# Reshaping a minibinder against ribosomal protein eL30

The starting design was a helical minibinder of 65 residues, set against large ribosomal subunit protein eL30 from unclassified Candidatus Micrarchaeota. Every structure and binding effect described here was computed rather than measured.

Target sequence: MVDISKKIRMCAETGKVKFGERDAVKASLLGSAKLIILSSNCRPEAKSDILHNAKISGIPTIIYEGNGYELGSACGVPYVVSAMSVFDAGNSDLVPKEKKKEKE

Starting binder sequence: SERERELVEKVRREYGEDAADALRKILRVVRSPLEEISPEEKREVREIAEANPRRHKRLVELAEQ

A model of the two together, with the target as the first chain:
């Protein structure tokens, strides 16, 4: 969907992100990421490890409908991206919304 | 490293041995290449996170400074 790719680009341009399976495994394990996005062809071992850790850490995950080349293109980088860890969504609304805090 | 040992000792004095042990395990994960972290070390960090999420978050923040 074009909309998700635009959100990813906005996040990568205006937020704080790291690319790579290694960074995603560690971010999921430590619980420091707000969201993790995996390409459709992310290696099965890394995918399983990241998803397991993310479930424990309460990190939402997205499987991008595209391979690592396509995800890299969405991020605006000239290299393959198998995993993207989001620490700050910036101006994107990519991170799932939590309960409203306006009425507080 | 010398700085990390001092941090662990400070946590031990202020918050006790259990917190210091948790910080050591977290530091091991933070500082090491992924391939040098054993499945047991990963399990231990997951258990620390499940047992006391607030403390775990603070210890991770300290370790990543």
């Amino acid at each position: 969907m074009v909309d998700i790719s635009k959100k990813i680009r906005m996040c990568a341009e205006t937020g704080k992100v790291k690319f790579g399976e290694r960074d995603a495994v560690k971010a999921s394990l430590l619980g420091s990421a707000k969201l993790i996005i995996l390409s459709s062809n992310c290696r099965p071992e890394a995918k399983s490890d990241i998803l397991h850790n993310a479930k424990i850490s309460g990190i939402p995950t997205i499987i991008y409908e595209g391979n690592g080349y396509e995800l890299g293109s969405a991020c605006g980088v000239p290299y393959v991206v198998s995993a993207m860890s989001v620490f700050d969504a910036g101006n994107s609304d990519l991170v799932p919304k939590e309960k409203k805090k306006e009425k507080e | 490293s010398e700085r990390e040992r001092e941090l662990v000792e400070k946590v031990r004095r202020e918050y006790g041995e259990d917190a210091a042990d948790a910080l050591r395990k977290i530091l091991r994960v933070v500082r090491s290449p992924l391939e040098e972290i054993s499945p047991e070390e990963k399990r231990e960090v997951r258990e620390i996170a499940e047992a006391n999420p607030r403390r775990h978050k603070r210890l991770v923040e300290l370790a990543e400074q």

The binder lay across two target helices. On the first, target Lys26 hydrogen-bonded to the backbone of binder Val29, Val30 and Ser32, where helix 2 ran into a loop. From that loop, Leu34 rested against target Arg22 and Val25, and Glu35 formed a salt bridge with the same arginine. Binder Lys42, Val45 and Arg46 surrounded target Leu29. Binder Val29, Val30 and Val60 covered target Leu30, whose backbone hydrogen-bonded to binder His56.

The second target helix met binder helix 3. Binder Arg46 paired with target Asp49, hydrogen-bonded to Asn53 and leaned on His52 and Ile56, while binder Glu50 also touched that isoleucine.

Each variant was made from, and compared with, the best design so far, called the template. All substitutions were in the binder.

## 1. Glu64→Leu

Swapping in Glu64→Leu gave a stronger predicted binder. In helix 4, the glutamate had only grazed target Leu30 and Ser32, and the leucine grazed just the serine. The contacts did not explain the gain, though removing a charge beside a hydrophobic patch may have helped. This variant became the template.

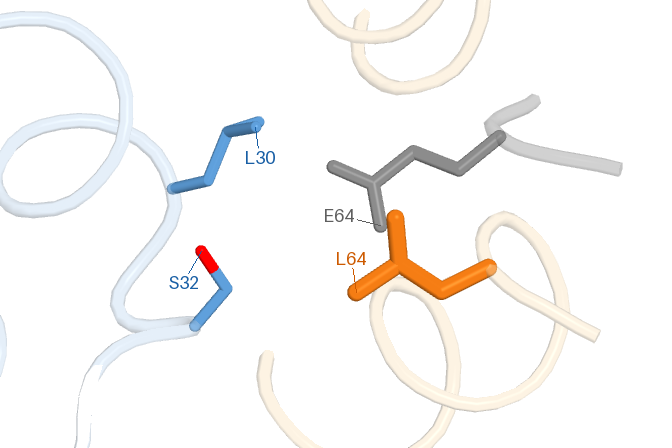
Glu64→Leu near target Leu30 and Ser32, with the old side chain gray, the new one orange and target residues blue. Dashes in these pictures mark polar contacts in a single prediction; some don't hold up in repeat predictions, and the text doesn't count them.

## 2. Ser32→Asp

Bearing Ser32→Asp, the binder was predicted to bind less strongly. This loop position kept its backbone hydrogen bond to target Lys26, but its neighbours shifted. Binder Leu34 left target Arg22 and Val25, and binder Glu35 lost its salt bridge. New contacts from binder Ile37 and Lys42 apparently did not compensate, and serine stayed.

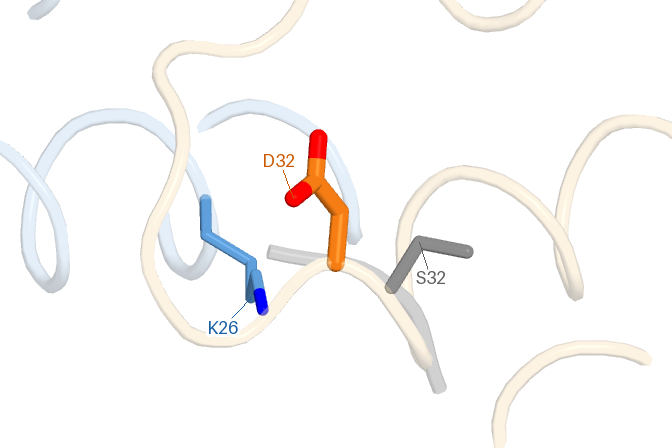
Ser32→Asp with target Lys26.

## 3. Arg31→Lys

With Arg31→Lys, predicted affinity was maintained. The arginine, at the end of helix 2, had scarcely reached target Lys26, and the lysine made no lasting contact. There seemed to be little at stake for the interface, and the template was unchanged.

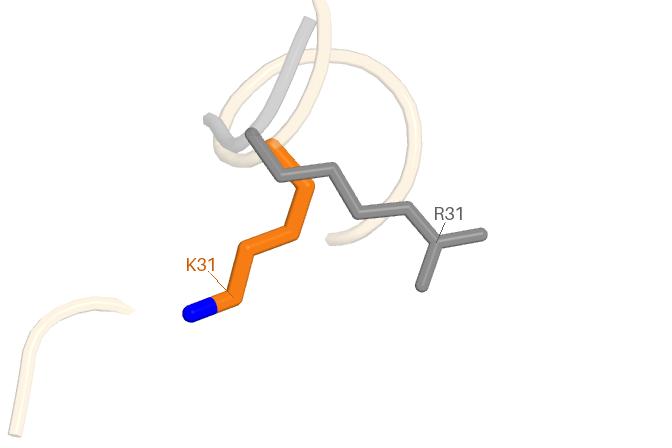
Arg31→Lys, with no target residue near enough to be drawn.

## 4. Ser32→Tyr

For Ser32→Tyr, computed affinity came out flat. Tyrosine preserved the backbone hydrogen bond to target Lys26, although binder Val30 lost its own. Since a large ring was tolerated here, the trouble with aspartate probably lay in its charge or its effect on loop shape. Serine was again retained.

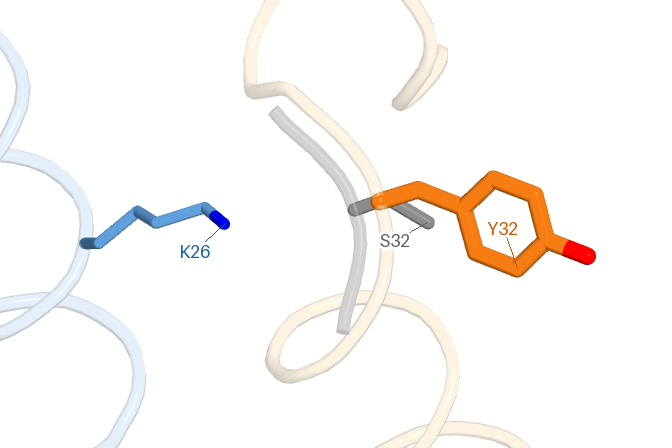
Ser32→Tyr with target Lys26.

## 5. Ile26→Tyr

In the presence of Ile26→Tyr, modelled binding appeared greatly diminished. The isoleucine in helix 2 had only brushed target Leu30. Tyrosine made no persistent target contact, and the salt bridge from binder Arg46 to target Asp49 disappeared. So large an effect from so marginal a contact suggested that the ring disturbed the binder's own packing. The substitution was dropped.

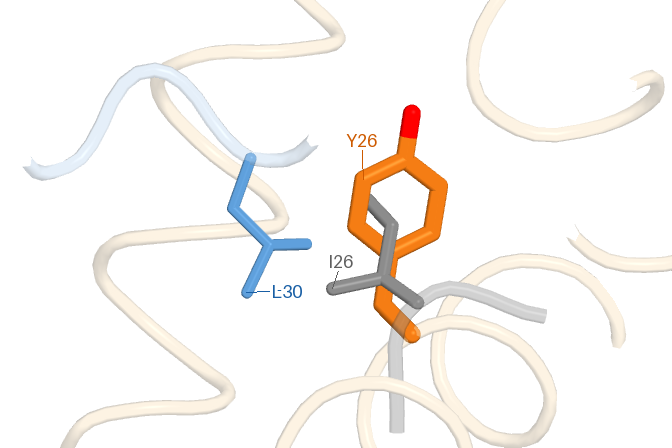
Ile26→Tyr with target Leu30.

## 6. Arg46→Lys

The prediction for Arg46→Lys was essentially unaltered binding. From helix 3, lysine still lay against target Leu29 and Ile56 and hydrogen-bonded to Asn53, but it gave up the His52 contact and the Asp49 salt bridge. That bridge therefore seemed dispensable in this setting, and its loss alone was unlikely to explain the preceding variant. The template kept arginine.

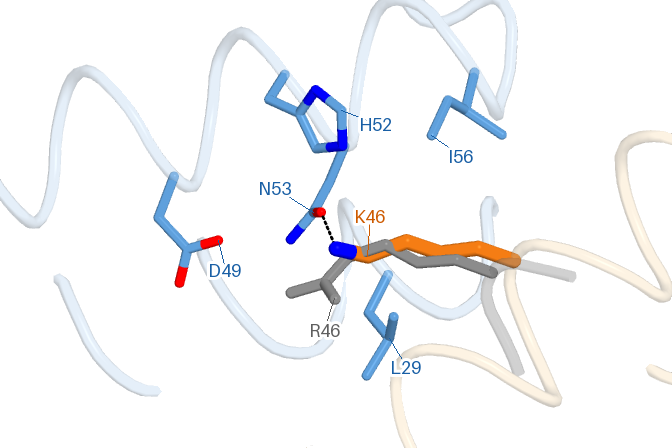
Arg46→Lys with target Leu29, Asp49, His52, Asn53 and Ile56.

## 7. Leu34→Ala

With Leu34→Ala swapped in, the design ended up a stronger binder by prediction. Leucine had rested on target Arg22 and Val25, whereas alanine sat against Arg22, Asp23 and Lys26. The smaller side chain seemingly let the loop settle differently, and the pose shifted with it.

Binder Ile37 now met target Lys26, binder Glu50 hydrogen-bonded to target His52, and binder His56 bonded to the backbone of target Leu29. In exchange, binder Val29 lost its backbone bond to target Lys26, binder Glu35 its salt bridge, and binder Arg46 its contact with target Leu29. The template now carried Leu34→Ala + Glu64→Leu.

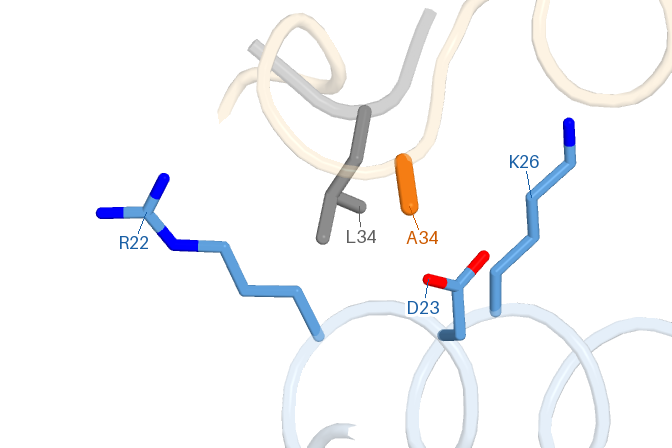
Leu34→Ala with target Arg22, Asp23 and Lys26, the old binder laid onto the new pose.

## 8. Val30→Ile

Carrying Val30→Ile, the binder was expected to bind with about the same strength. Both residues, near the end of helix 2, touched target Leu30 and offered their backbone to target Lys26. The extra carbon found no new partner, and valine remained.

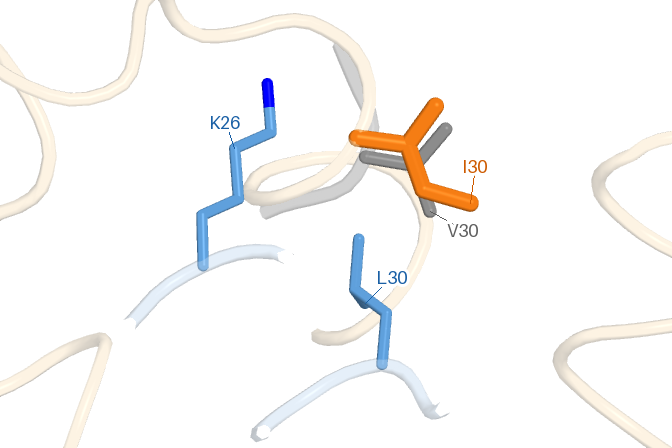
Val30→Ile with target Lys26 and Leu30.

## 9. Ile26→Trp

After Ile26→Trp, predicted affinity worsened sharply. Tryptophan engaged target Leu30 more than isoleucine had, pressing against it and hydrogen-bonding to its backbone, and binder Leu64 closed on target Ser32. However, binder Val60 came off target Leu30, and binder His56 lost its bond to the backbone of target Leu29. The indole may have won its contacts by displacing helix 4. It was not kept.

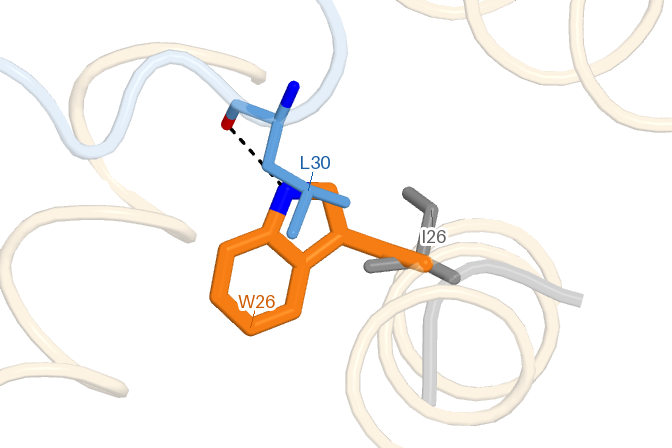
Ile26→Trp with target Leu30.

## 10. Val29→Met

Val29→Met left computed affinity level. In helix 2, valine had touched only target Leu30. Methionine reached Leu29 as well and restored the backbone bond to target Lys26, while binder Arg46 returned to target Leu29. These added contacts brought no evident benefit, so the template stood.

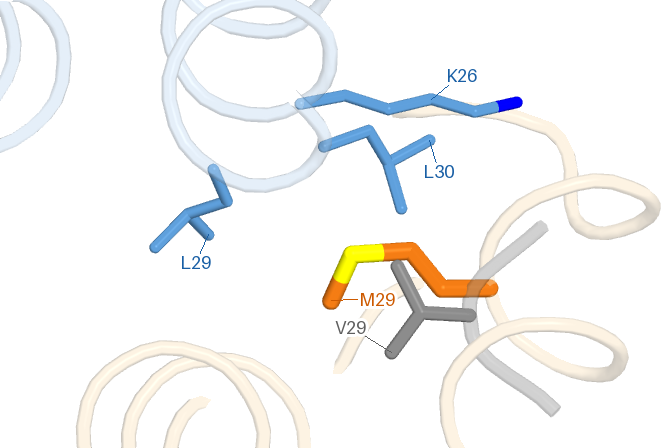
Val29→Met with target Lys26, Leu29 and Leu30.

## 11. Ala34→Gln

With Ala34→Gln present, modelled binding appeared far weaker. Glutamine kept the loop's contact with target Arg22 but lost alanine's contacts with Asp23 and Lys26. Binder Glu50 released target His52, and binder His56 moved from the backbone of target Leu29 back to that of Leu30. The longer side chain probably undid the seating that alanine allowed, at a cost that outweighed a new salt bridge from binder Lys42 to target Asp49. Alanine stayed.

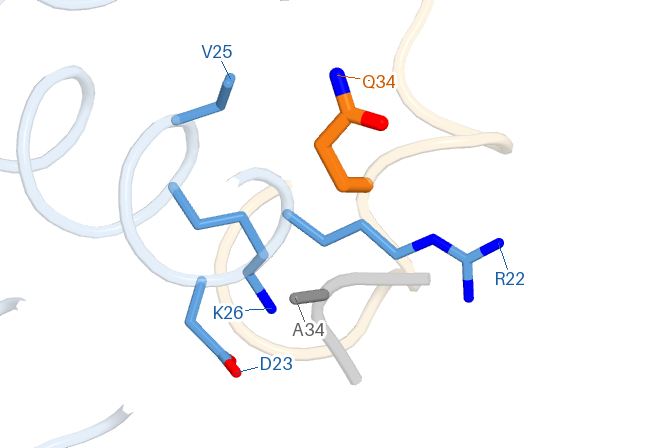
Ala34→Gln with target Arg22, Asp23, Val25 and Lys26.

## 12. Arg46→Tyr

The prediction for Arg46→Tyr was impaired binding. Tyrosine traded the salt bridge with target Asp49 for packing against His52 and Ile56. It also hydrogen-bonded to that histidine, which lost its bond to binder Glu50. Given that lysine had been tolerated earlier, the position may have preferred a flexible cation, or the ring may have competed with the glutamate. Arginine was retained.

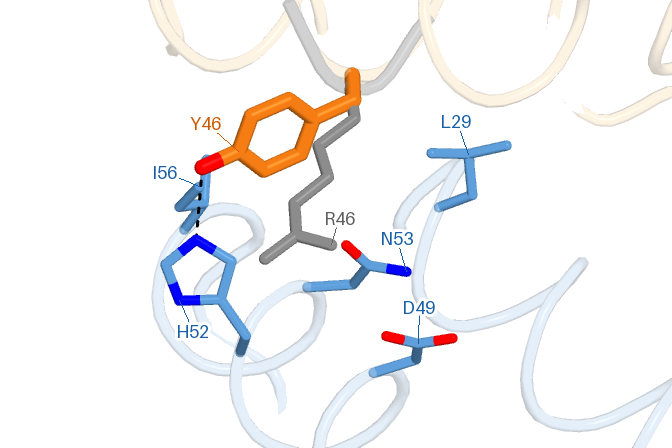
Arg46→Tyr with target Leu29, Asp49, His52, Asn53 and Ile56.

## 13. Glu50→Asn

Putting in Glu50→Asn produced a weaker predicted binder. Asparagine, in helix 3, still touched target Ile56 but made no hydrogen bond to His52, presumably being too short or lacking the charge. No other contact changed, making this the cleanest evidence that the bond mattered. The template kept glutamate.

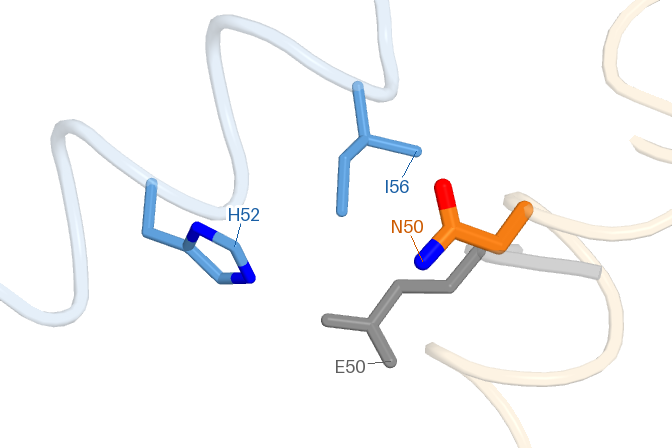
Glu50→Asn with target His52 and Ile56.

## 14. Lys42→Ser

Bearing Lys42→Ser, the binder held the target with much the same predicted strength. The lysine in helix 3 had lain across target Val25 and Leu29, while serine hardly reached Leu29. Binder Glu35 gained a backbone hydrogen bond to target Arg22. Either that offset the loss or the lysine had contributed little. The substitution was not carried forward.

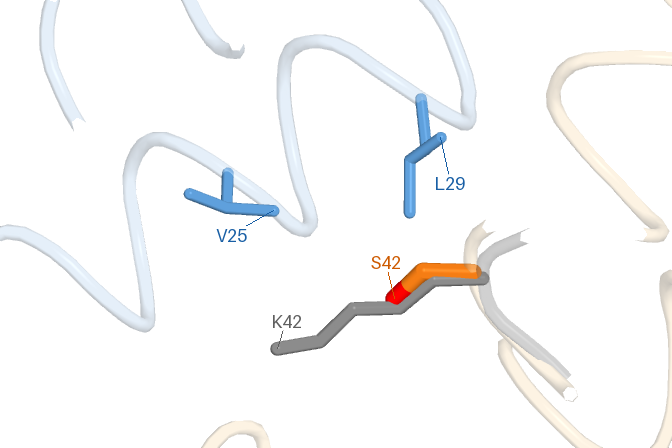
Lys42→Ser with target Val25 and Leu29.

## 15. Ile37→Thr

With Ile37→Thr, predicted affinity fell steeply. The loop isoleucine had rested against target Lys26, and threonine kept no stable target contact, although binder Val29 regained its backbone bond to that lysine. A lysine has a long hydrocarbon stem, which the smaller, more polar threonine was probably ill suited to cover. Isoleucine remained.

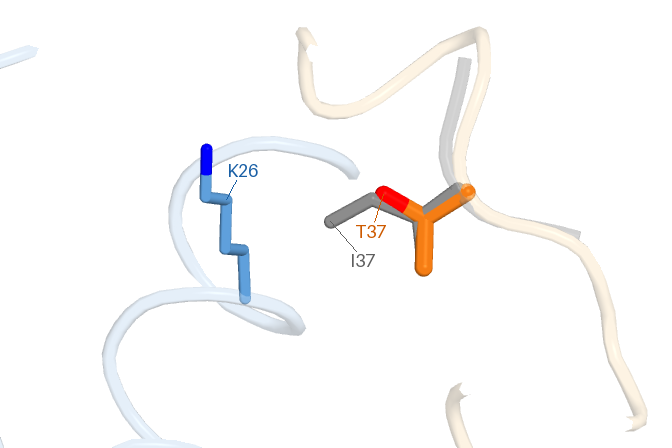
Ile37→Thr with target Lys26.

## 16. Ala49→Val

For Ala49→Val, computed affinity went down. Alanine in helix 3 had only skimmed target Ile56, and valine made fuller contact. Binder His56 also gained a bond to the backbone of target Leu30, but binder Glu50 lost its bond to target His52. The branched side chain may have propped the helices apart enough to break it. The template was unchanged.

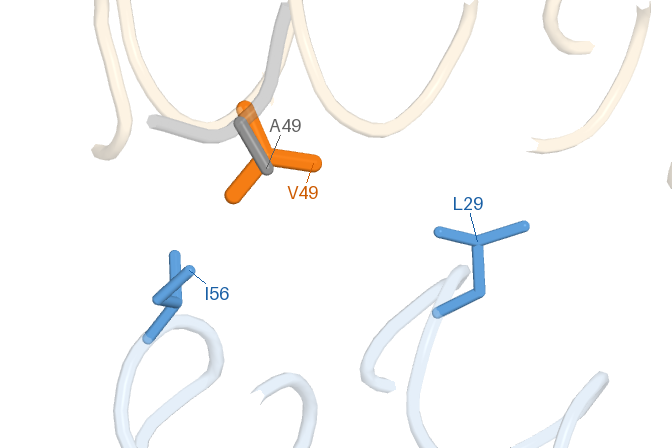
Ala49→Val with target Leu29 and Ile56.

## 17. Ile37→Tyr

In the presence of Ile37→Tyr, modelled binding appeared severely reduced. Tyrosine still lay against target Lys26, binder Lys42 gained a salt bridge to target Asp49, and binder Arg46 reached target Ile56. These contacts did not account for the loss. Together with threonine, the result suggested that the loop needed something close to isoleucine's size and nonpolar character, and isoleucine was kept.

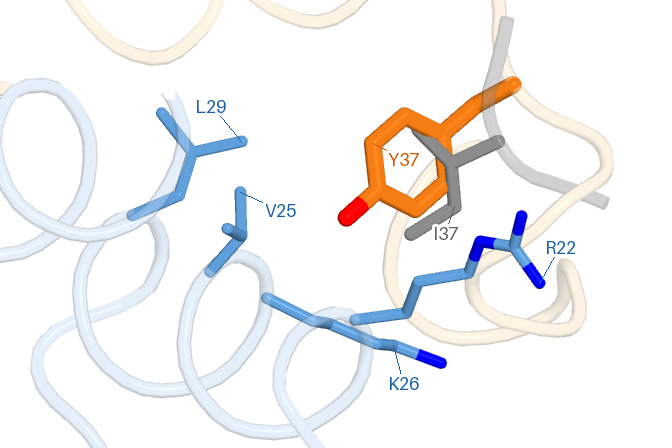
Ile37→Tyr with target Arg22, Val25, Lys26 and Leu29.

## 18. Ile26→Phe

Modelling Ile26→Phe returned badly impaired binding. Like isoleucine, phenylalanine only grazed target Leu30, yet the contacts of helix 4 changed. Binder Val60 met target Gly31, binder Leu64 met target Ser32, and binder His56 lost its bond to the backbone of target Leu29. All three aromatics had now carried a large predicted penalty, which pointed to crowding within the binder more than to polarity. This one was also discarded.

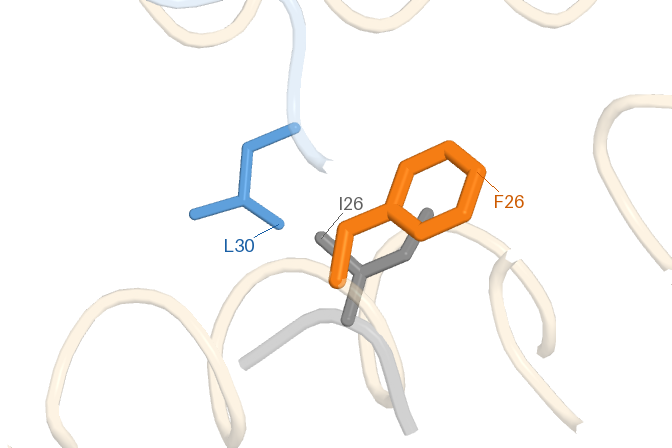
Ile26→Phe with target Leu30.

## 19. Val60→Ala

Swapping in Val60→Ala made for a stronger predicted binder. Alanine gave up most of valine's contact with target Leu30, but on either side of it in helix 4, binder Pro53 came against target Ile56 and binder Leu64 against target Ser32. Trimming the middle of the helix plausibly let its ends lie closer to the target. This variant became the template.

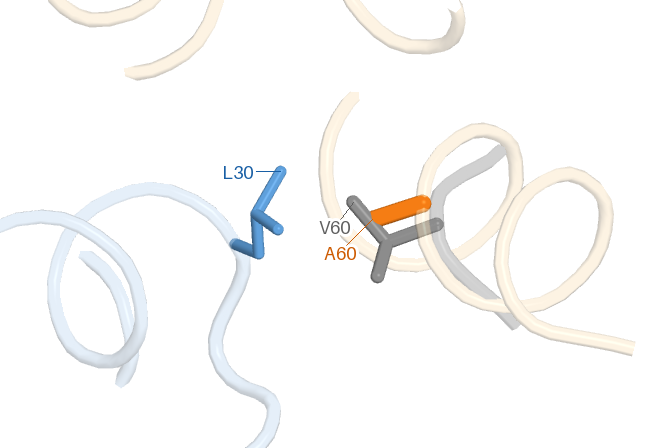
Val60→Ala with target Leu30.

## The final design and what the target wants

The best design carried Leu34→Ala + Val60→Ala + Glu64→Leu. It was predicted to bind far better than the starting design, and its interface was modelled with confidence.

Final binder sequence: SERERELVEKVRREYGEDAADALRKILRVVRSPAEEISPEEKREVREIAEANPRRHKRLAELALQ

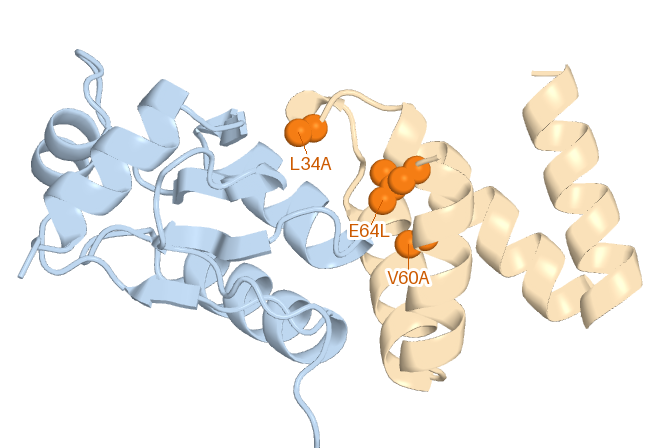
The final complex, with the target pale blue, the binder pale orange, and the side chains of Leu34→Ala + Val60→Ala + Glu64→Leu as orange spheres.

On the first target helix, the predictions favored aliphatic cover combined with backbone hydrogen bonds. Binder Val29 and Val30 covered target Leu30, binder Val45 covered target Leu29, and binder His56 bonded to the latter's backbone. Target Lys26 was held by the backbone at binder positions 30 and 32 and flanked by Ala34 and Ile37. On the second helix, they favored glutamate at binder position 50 to reach target His52, and a long, positively charged side chain at position 46.

The predictions also favored alanine over the larger residues tried at binder positions 34, 49 and 60, and leucine over glutamate at 64. The substitutions tried at 29, 30, 31 and 42 made little difference. They disfavored aromatic rings at 26, threonine or tyrosine at 37 and glutamine at 34 most strongly, followed by aspartate at 32, tyrosine at 46, valine at 49 and asparagine at 50. Added bulk never improved predicted binding, even when it made new contacts, and this target seemed to prefer a binder whose side chains left it room to settle closely.